Reading a nanobody interface through its variants

The target is an iron-type alcohol dehydrogenase/glycerol dehydrogenase GldA domain-containing protein from Hypocreales.

Target sequence, possibly a single domain: MASYEYNESNQRVLFGEDSLSKLPSELSKLGCTKPLILTTPSKASYVDDVAKLLSGQIAGSFTRVTMHTPKEVTEEALKHLTSVGADCFVSIGGGSAVGLGKALFVRTGLPHICIPTTYAGSEMTPIVGQTENRVKVTHVDRKAIPAVVIYDVKLTLTLPTNISATSGLNAMAHAGMWTSTT

Starting nanobody, numbered sequentially rather than by an antibody scheme: QVQLQESGGGLVQAGGSLRLSCTASGRTFSISALGWFRQAPGKEREFVATVNVFTGKTDYADSVKGRFTISRDNAKNTVYLQMNSLKPEDTAVYYCAADKYVRDPYSLDWDYWGQGTQVTVSS

This is the structural model for those sequences.
């Protein structure tokens, strides 16, 4: 299986089998040593996998990620991030984890690294959502696009192959990588 | 709704010091960034110093680095600007600002602004 790297503009996109193994070097490039790991409760086992990969060098985890990015969850995560002294976020999962990471970025300015388990698409957009009083409000912040996205094929193998390939090609097309070879 | 109240401005001789205060009230838990800006007569408002509420990260304009220090008292919802080694070019109205989100320090697109306090540095 071929692997790809896209690093134009303000986002690095890594795609390939076992590309998760590049997380330590990506954190090093960002100058980050204390990531807070963001997951839903159902994906909490990934925290152990990432902790092993990083030789235990994490700030901790926040496993209360939930859909629609409730304001209360964001505030809880902000308090946790401050208490553990996190210097970046690693979101693992689908749109709920990505959504929280973007919501934390716009409040802290700390780098956000995504490890999608689905091709939600939101990891490639500048749209930030928050739900308050059961109403979801969105805004655009182009800096909220995750600094790094790692699509590990083994984590996304439950998706139809044509969807996965299309999403990877769209990320590369966005990068303009083919123009730099001419 | 957030209201900001500056205090501590005044007249000071060159080489002197002054400390500005800004107290925030209202829905202050929604604030992520606090800052100081200034505007001299006939000039555009410019960034002076900022601080992030969650990370404590500060930024300073080049013209004030090493002379000014921004700090916070979390318990009092108050941000301070300690201004040392003041120069006549520091003469301006100083504004406190707050934002719901982290901003480029050079952006003037902040959510909330105080009324301003005059600082005059005589030669």
């Amino acid at each position: 299986m071929a692997s790809y790297e896209y690093n134009e503009s303000n986002q690095r996109v890594l795609f390939g089998e076992d590309s998760l193994s590049k997380l330590p070097s990506e954190l090093s490039k960002l100058g980050c040593t204390k990531p807070l790991i963001l997951t839903t409760p159902s994906k909490a086992s990934y925290v152990d996998d990432v902790a092993k990969l990083l030789s235990g060098q994490i700030a901790g985890s926040f496993t209360r990620v939930t859909m629609h990015t409730p304001k209360e969850v964001t505030e809880e995560a902000l308090k946790h991030l401050t208490s553990v002294g996190a210097d970046c976020f690693v979101s693992i999962g689908g749109g709920s984890a990505v959504g929280l990471g973007k919501a934390l970025f716009v409040r802290t300015g700390l780098p956000h690294i995504c490890i999608p388990t689905t091709y939600a698409g939101s990891e490639m957009t500048p749209i930030v959502g928050q739900t308050e009083n059961r109403v979801k409000v969105t805004h655009v912040d182009r800096k909220a696009i995750p600094a790094v996205v790692i699509y590990d094929v083994k984590l996304t193998l439950t998706l139809p192959t044509n969807i996965s390939a299309t999403s990877g090609l769209n990320a590369m097309a966005h990068a303009g990588m083919w123009t730099s070879t001419t | 709704q957030v209201q900001l109240q500056e205090s501590g401005g005044g007249l000071v001789q060159a080489g002197g010091s002054l400390r500005l205060s800004c107290t925030a009230s209202g829905r202050t838990f929604s604030i992520s960034a606090l800052g100081w800006f200034r505007q001299a007569p006939g000039k555009e408002r410019e960034f002076v110093a900022t601080v992030n509420v969650f990370t404590g990260k500060t930024d300073y304009a080049d013209s004030v680095k090493g002379r000014f220090t921004i700090s916070r008292d979390n318990a009092k919802n108050t941000v301070y600007l300690q201004m040392n080694s003041l120069k006549p070019e520091d003469t301006a109205v100083y504004y406190c600002a707050a934002d719901k989100y982290v901003r480029d320090p050079y952006s003037l697109d902040w959510d909330y602004w105080g009324q301003g306090t005059q600082v005059t540095v005589s030669s």

Every structure and every change in binding here comes from prediction, not measurement.

Problem. The starting nanobody is the first reference. What happens when it takes Ser30Ala and Ser32Asn in CDR1, with Asn52His in CDR2?

Solution. Computed binding goes down sharply, and the variant cannot be placed reliably on the target. In the reference, Ser32 hydrogen-bonds to the target's Arg107, Asn52 bonds to that arginine's backbone while resting against Thr108, and Ser30 only grazes Arg107. Larger side chains at 32 and 52 may crowd this spot, though no single swap can be blamed.

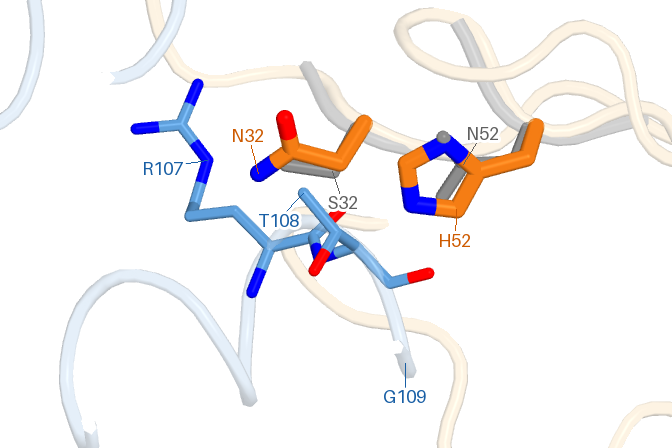
Ser32Asn and Asn52His laid onto the earlier pose by target Arg107, Thr108 and Gly109, with old side chains gray, new ones orange and target residues blue. In every panel, a dashed line is a polar contact in that particular model; a bond that most other predictions lack is treated as absent in the text.

Problem. How does the reference respond to Ile31Phe in CDR1 and Tyr101Arg in CDR3?

Solution. The variant ranks about the same, so the reference stays. Either residue at 31 merely brushes the target's Arg107. Tyr101 lies against the target's Val106, Arg107 and His139, whereas arginine keeps only His139 and adds a hydrogen bond to it. That bond may offset the lost packing, although contacts elsewhere shift too.

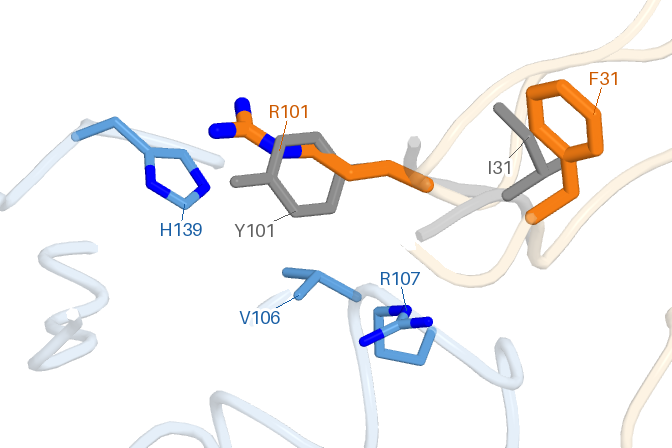
Tyr101Arg and Ile31Phe, with target Val106, Arg107 and His139.

Problem. What follows from Asn52Asp and Thr55Ser, both in CDR2?

Solution. The modelled interaction gets much weaker, with no trustworthy pose. Asparagine can donate a hydrogen bond to the backbone of the target's Arg107, which a charged aspartate side chain cannot do. Serine lacks the methyl group of Thr55, a residue that sits against the target's Thr108 and Leu110. Either loss could matter.

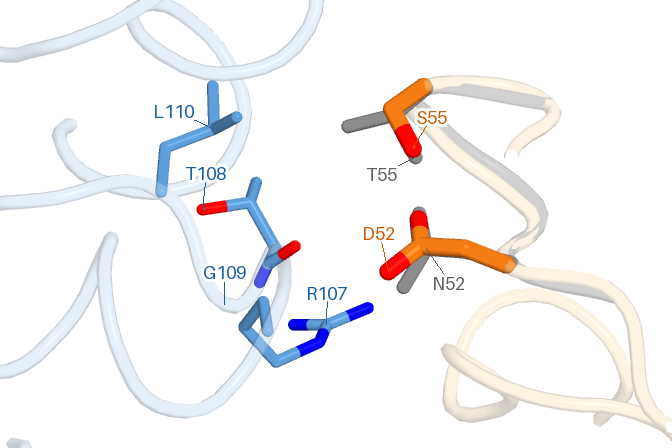
Asn52Asp and Thr55Ser laid onto the earlier pose, with target Arg107, Thr108, Gly109 and Leu110.

Problem. What does Phe54Lys do on its own in CDR2?

Solution. It is expected to reduce affinity. Phe54 nestles against the target's Leu78, Arg107 and Thr108, while lysine finds no lasting partner and the nanobody adopts a different pose. A flexible, positive side chain is probably a poor substitute for a flat ring between a leucine and an arginine.

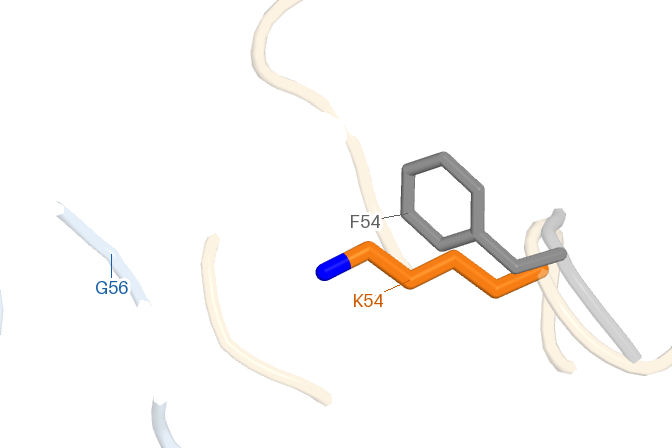
Phe54Lys, with the old binder laid onto the new pose and target Gly56 drawn.

Problem. Suppose Ser32Ala, Phe54Tyr and Asp104Glu arrive together, one in each CDR. How does the variant fare?

Solution. It ranks better and becomes the reference, carrying all three swaps forward. Ala32 gives up the hydrogen bond to the target's Arg107 but stays in contact. Tyr54 keeps the ring's packing and gains a backbone hydrogen bond with the target's Thr82. The longer Glu104 in CDR3 forms a salt bridge with the target's Lys143, which aspartate hardly reached. Meanwhile, the binder's Phe29 and Lys100 lose backbone bonds to Arg107. Credit cannot be divided among the swaps, but the serine's hydrogen bond appears dispensable.

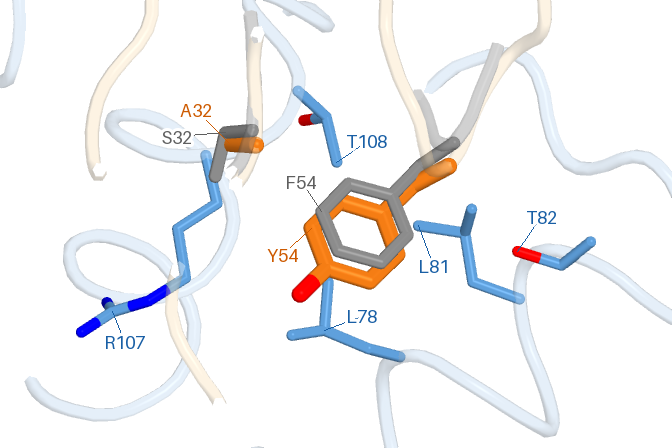
Phe54Tyr and Ser32Ala, with target Leu78, Leu81, Thr82, Arg107 and Thr108.

Problem. What is the effect of Ser30Thr with Tyr101Ile?

Solution. Computed binding falls steeply. Position 30 has no consistent contact before or after. Ile101 still touches the target's Val106 but loses Arg107 and His139, making it the likelier cause. Since the earlier variant with arginine here held its ground, reaching His139 may matter more than having a ring.

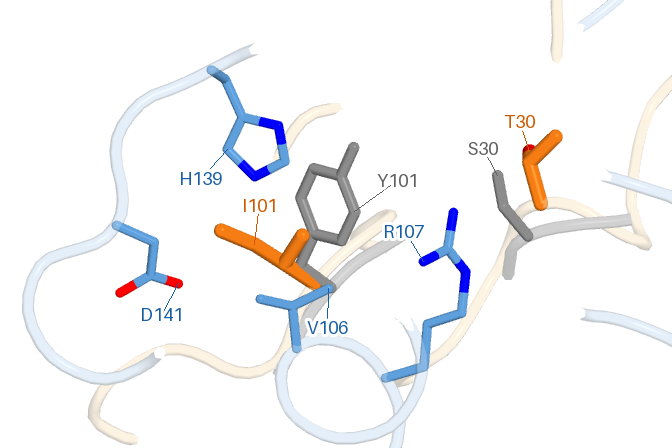
Tyr101Ile and Ser30Thr, with target Val106, Arg107, His139 and Asp141.

Problem. Ala32 rests against the target's Arg107. What does Ala32Leu do?

Solution. This swap is expected to reduce affinity greatly, and no dependable pose emerges. Both side chains are nonpolar, so size is the natural explanation. The space beside Arg107 seems to admit serine or alanine but little more.

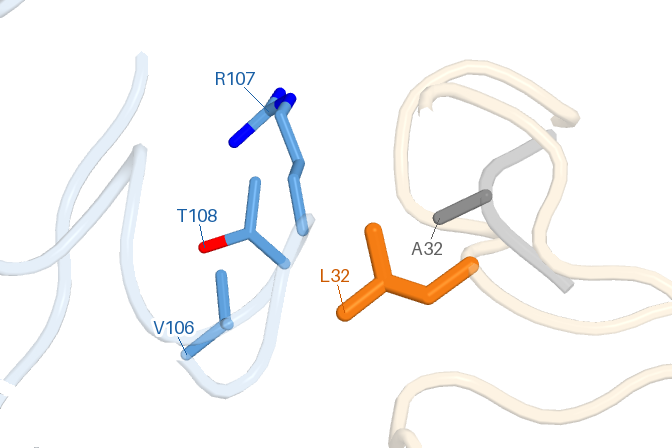
Ala32Leu, with target Val106, Arg107 and Thr108.

Problem. How does the reference fare with Ala33Thr in CDR1 and Glu104Gln in CDR3?

Solution. The modelled interaction gets stronger, and both swaps enter the new reference. Position 33 makes no regular target contact in either form. Neutral Gln104 gives up the salt bridge and only skims the target's Lys143, while the binder's Phe29 picks up contact with the target's Thr74. These contacts do not clearly explain the gain. CDR1 may settle differently, and the salt bridge appears unnecessary.

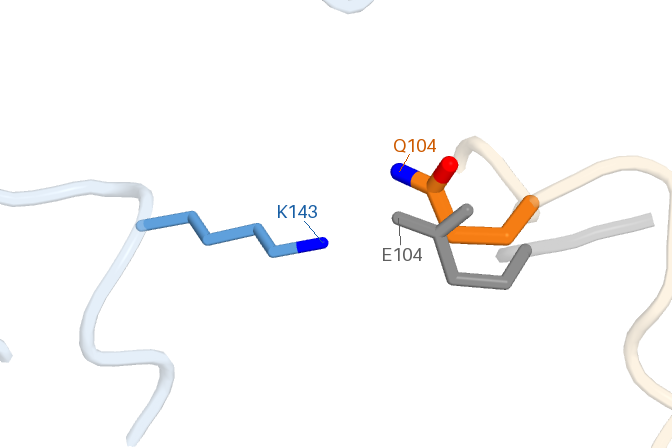
Glu104Gln, with target Lys143.

Problem. What comes of Ala32Ile in this reference?

Solution. The variant ranks far worse and has no convincing placement. Where alanine fits against the target's Arg107, isoleucine brings a branch right next to the backbone. With leucine faring similarly, the likely limit is bulk, wherever the branch falls.

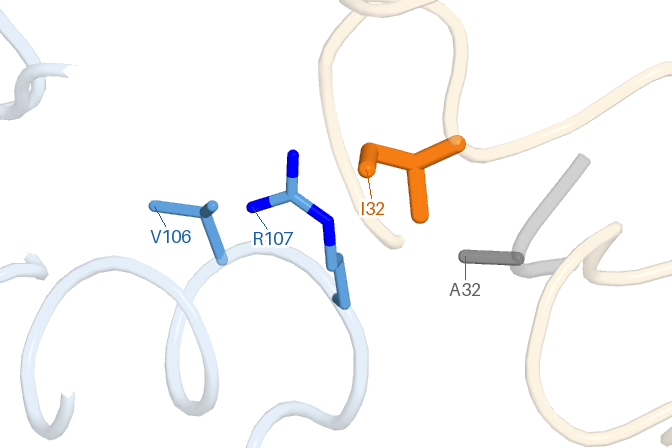
Ala32Ile, with target Val106 and Arg107.

Problem. What happens with Tyr54Asn and Tyr101Leu together?

Solution. Computed binding goes down a long way, leaving the pose uncertain. In the reference, Tyr54 covers the target's Leu78, Arg107 and Thr108, and Tyr101 spans Val106, Arg107 and His139. Both replacements are shorter and lack a flat face to lay against the arginine. Either could account for the drop.

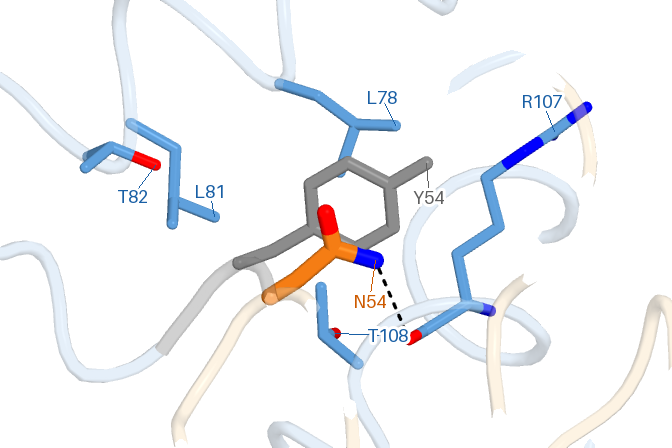
Tyr54Asn, with target Leu78, Leu81, Thr82, Arg107 and Thr108.

Problem. What do Phe29Asp in CDR1 and Tyr54Phe in CDR2 bring?

Solution. The modelled interaction becomes far weaker. Phe54 keeps the contacts of tyrosine, including the backbone bond with the target's Thr82, so suspicion falls on position 29. Phe29 lies across the target's Lys71, Thr74, Glu75, Arg107, Gln130 and Glu132, and aspartate holds on to none of them. A small negative side chain probably covers too little and is repelled by the glutamates. The binder's Arg27 also loses its salt bridge with Glu132, while Gln104 moves against the target's Lys143.

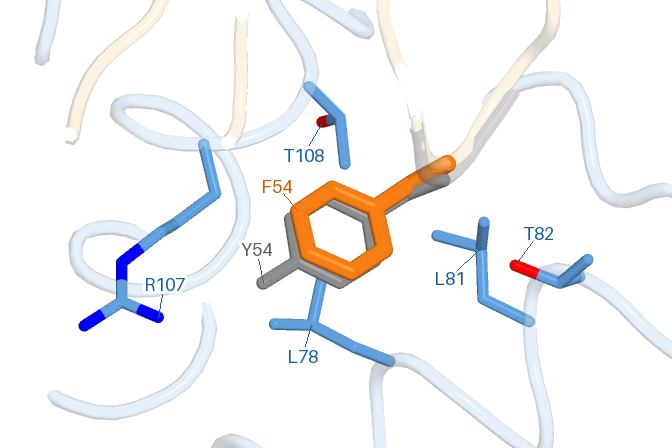
Tyr54Phe, with target Leu78, Leu81, Thr82, Arg107 and Thr108.

Problem. What does Arg27Pro do alone in CDR1?

Solution. It is expected to enhance affinity, and the variant becomes the reference. Arg27 forms a salt bridge with the target's Glu132 but also sits near the like charge of the target's Lys71. Proline has no persistent target contact. Removing the repulsion may outweigh losing the bridge, or proline may stiffen the loop that presents Phe29. The swap earns the credit, though its mechanism remains an inference.

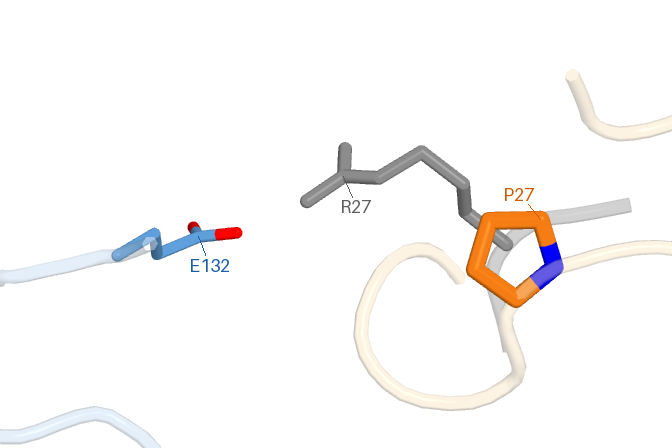
Arg27Pro, with target Glu132.

Problem. How does the reference take Tyr54Val?

Solution. Computed binding drops heavily, and the pose can no longer be trusted. Valine is hydrophobic but probably too short to span the target's Leu78, Arg107 and Thr108 as tyrosine does. Taken with the lysine and asparagine variants, this suggests that the site favors an aromatic ring.

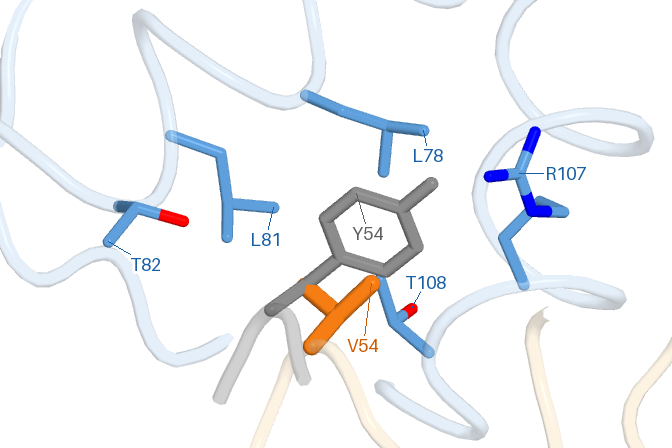
Tyr54Val, with target Leu78, Leu81, Thr82, Arg107 and Thr108.

Problem. What results from combining Phe29Tyr, Asn52Tyr and Tyr101Gln?

Solution. The variant ranks much worse, without a credible pose. The swaps add a hydroxyl to the closely surrounded Phe29, put a large ring where Asn52 bonds to the backbone of the target's Arg107, and remove the ring that meets the target's Val106 and His139. With all three changed, we cannot tell whether tyrosine alone would be tolerated at 29.

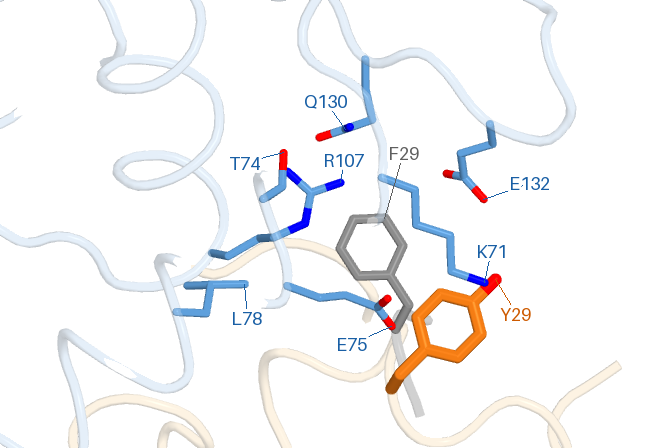
Phe29Tyr laid onto the earlier pose, with target Lys71, Thr74, Glu75, Leu78, Arg107, Gln130 and Glu132.

Problem. What about Phe29Gln, Thr55Gln and Gln104Glu?

Solution. A large loss of affinity is predicted, and no reliable pose is found. Glutamine replaces both the broad ring at 29 and the compact threonine beside the target's Thr108 and Leu110. Glu104, near the target's Lys143, was tolerated in an earlier reference, so the other two swaps are the likelier causes.

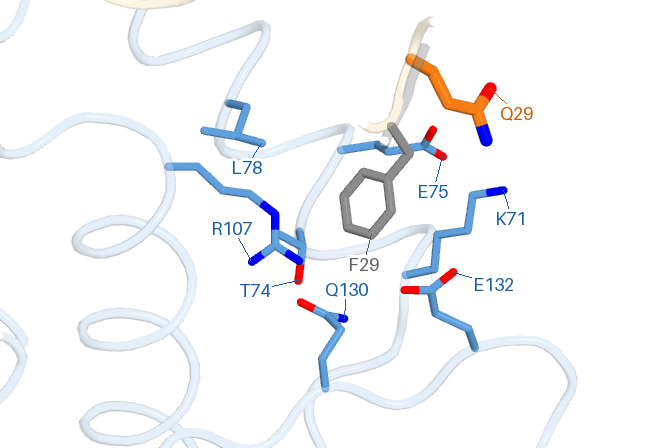
Phe29Gln laid onto the earlier pose, with target Lys71, Thr74, Glu75, Leu78, Arg107, Gln130 and Glu132.

The best design overall is the reference carrying Arg27Pro, Ser32Ala, Ala33Thr, Phe54Tyr and Asp104Gln relative to the start. It ranks far better than the starting nanobody, and its interface is predicted with confidence.

Final sequence: QVQLQESGGGLVQAGGSLRLSCTASGPTFSIATLGWFRQAPGKEREFVATVNVYTGKTDYADSVKGRFTISRDNAKNTVYLQMNSLKPEDTAVYYCAADKYVRQPYSLDWDYWGQGTQVTVSS

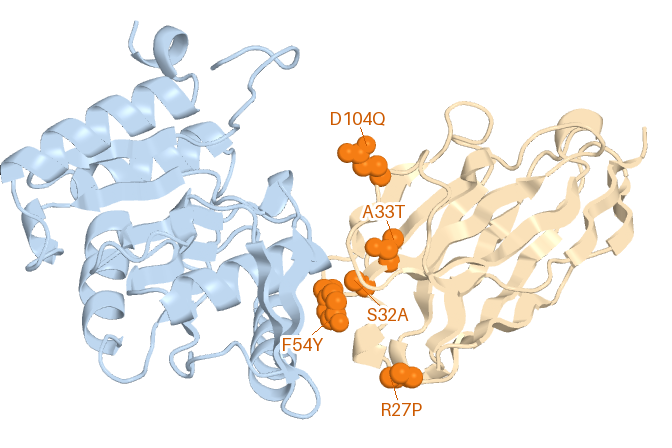
The whole final complex, with the target pale blue, the binder pale orange and side chains that differ from the start as orange spheres.

What does this target want from a binder? The predictions favor surrounding its Arg107 with the rings of binder Phe29, Tyr54 and Tyr101, which also reach the target's helical residues from Lys71 to Leu78, and its His139. Phenylalanine makes the same contacts at 54, and arginine may serve at 101. Between the rings, they favor a tiny residue at 32, Asn52 bonding to the Arg107 backbone, and Thr55 against the target's Thr108 and Leu110, although 52 and 55 are never changed alone. In the final model, binder Val102 also bonds backbone to backbone with target Val106, and binder Lys100 pairs with target Glu132 despite lying near Arg107.

At the edges, the predictions favor proline over arginine at 27, and Thr33 with Gln104 as a pair, even at the cost of salt bridges. They argue against bulk at 32, against losing the ring at 29 or 54, and against shorter aliphatic side chains at 101.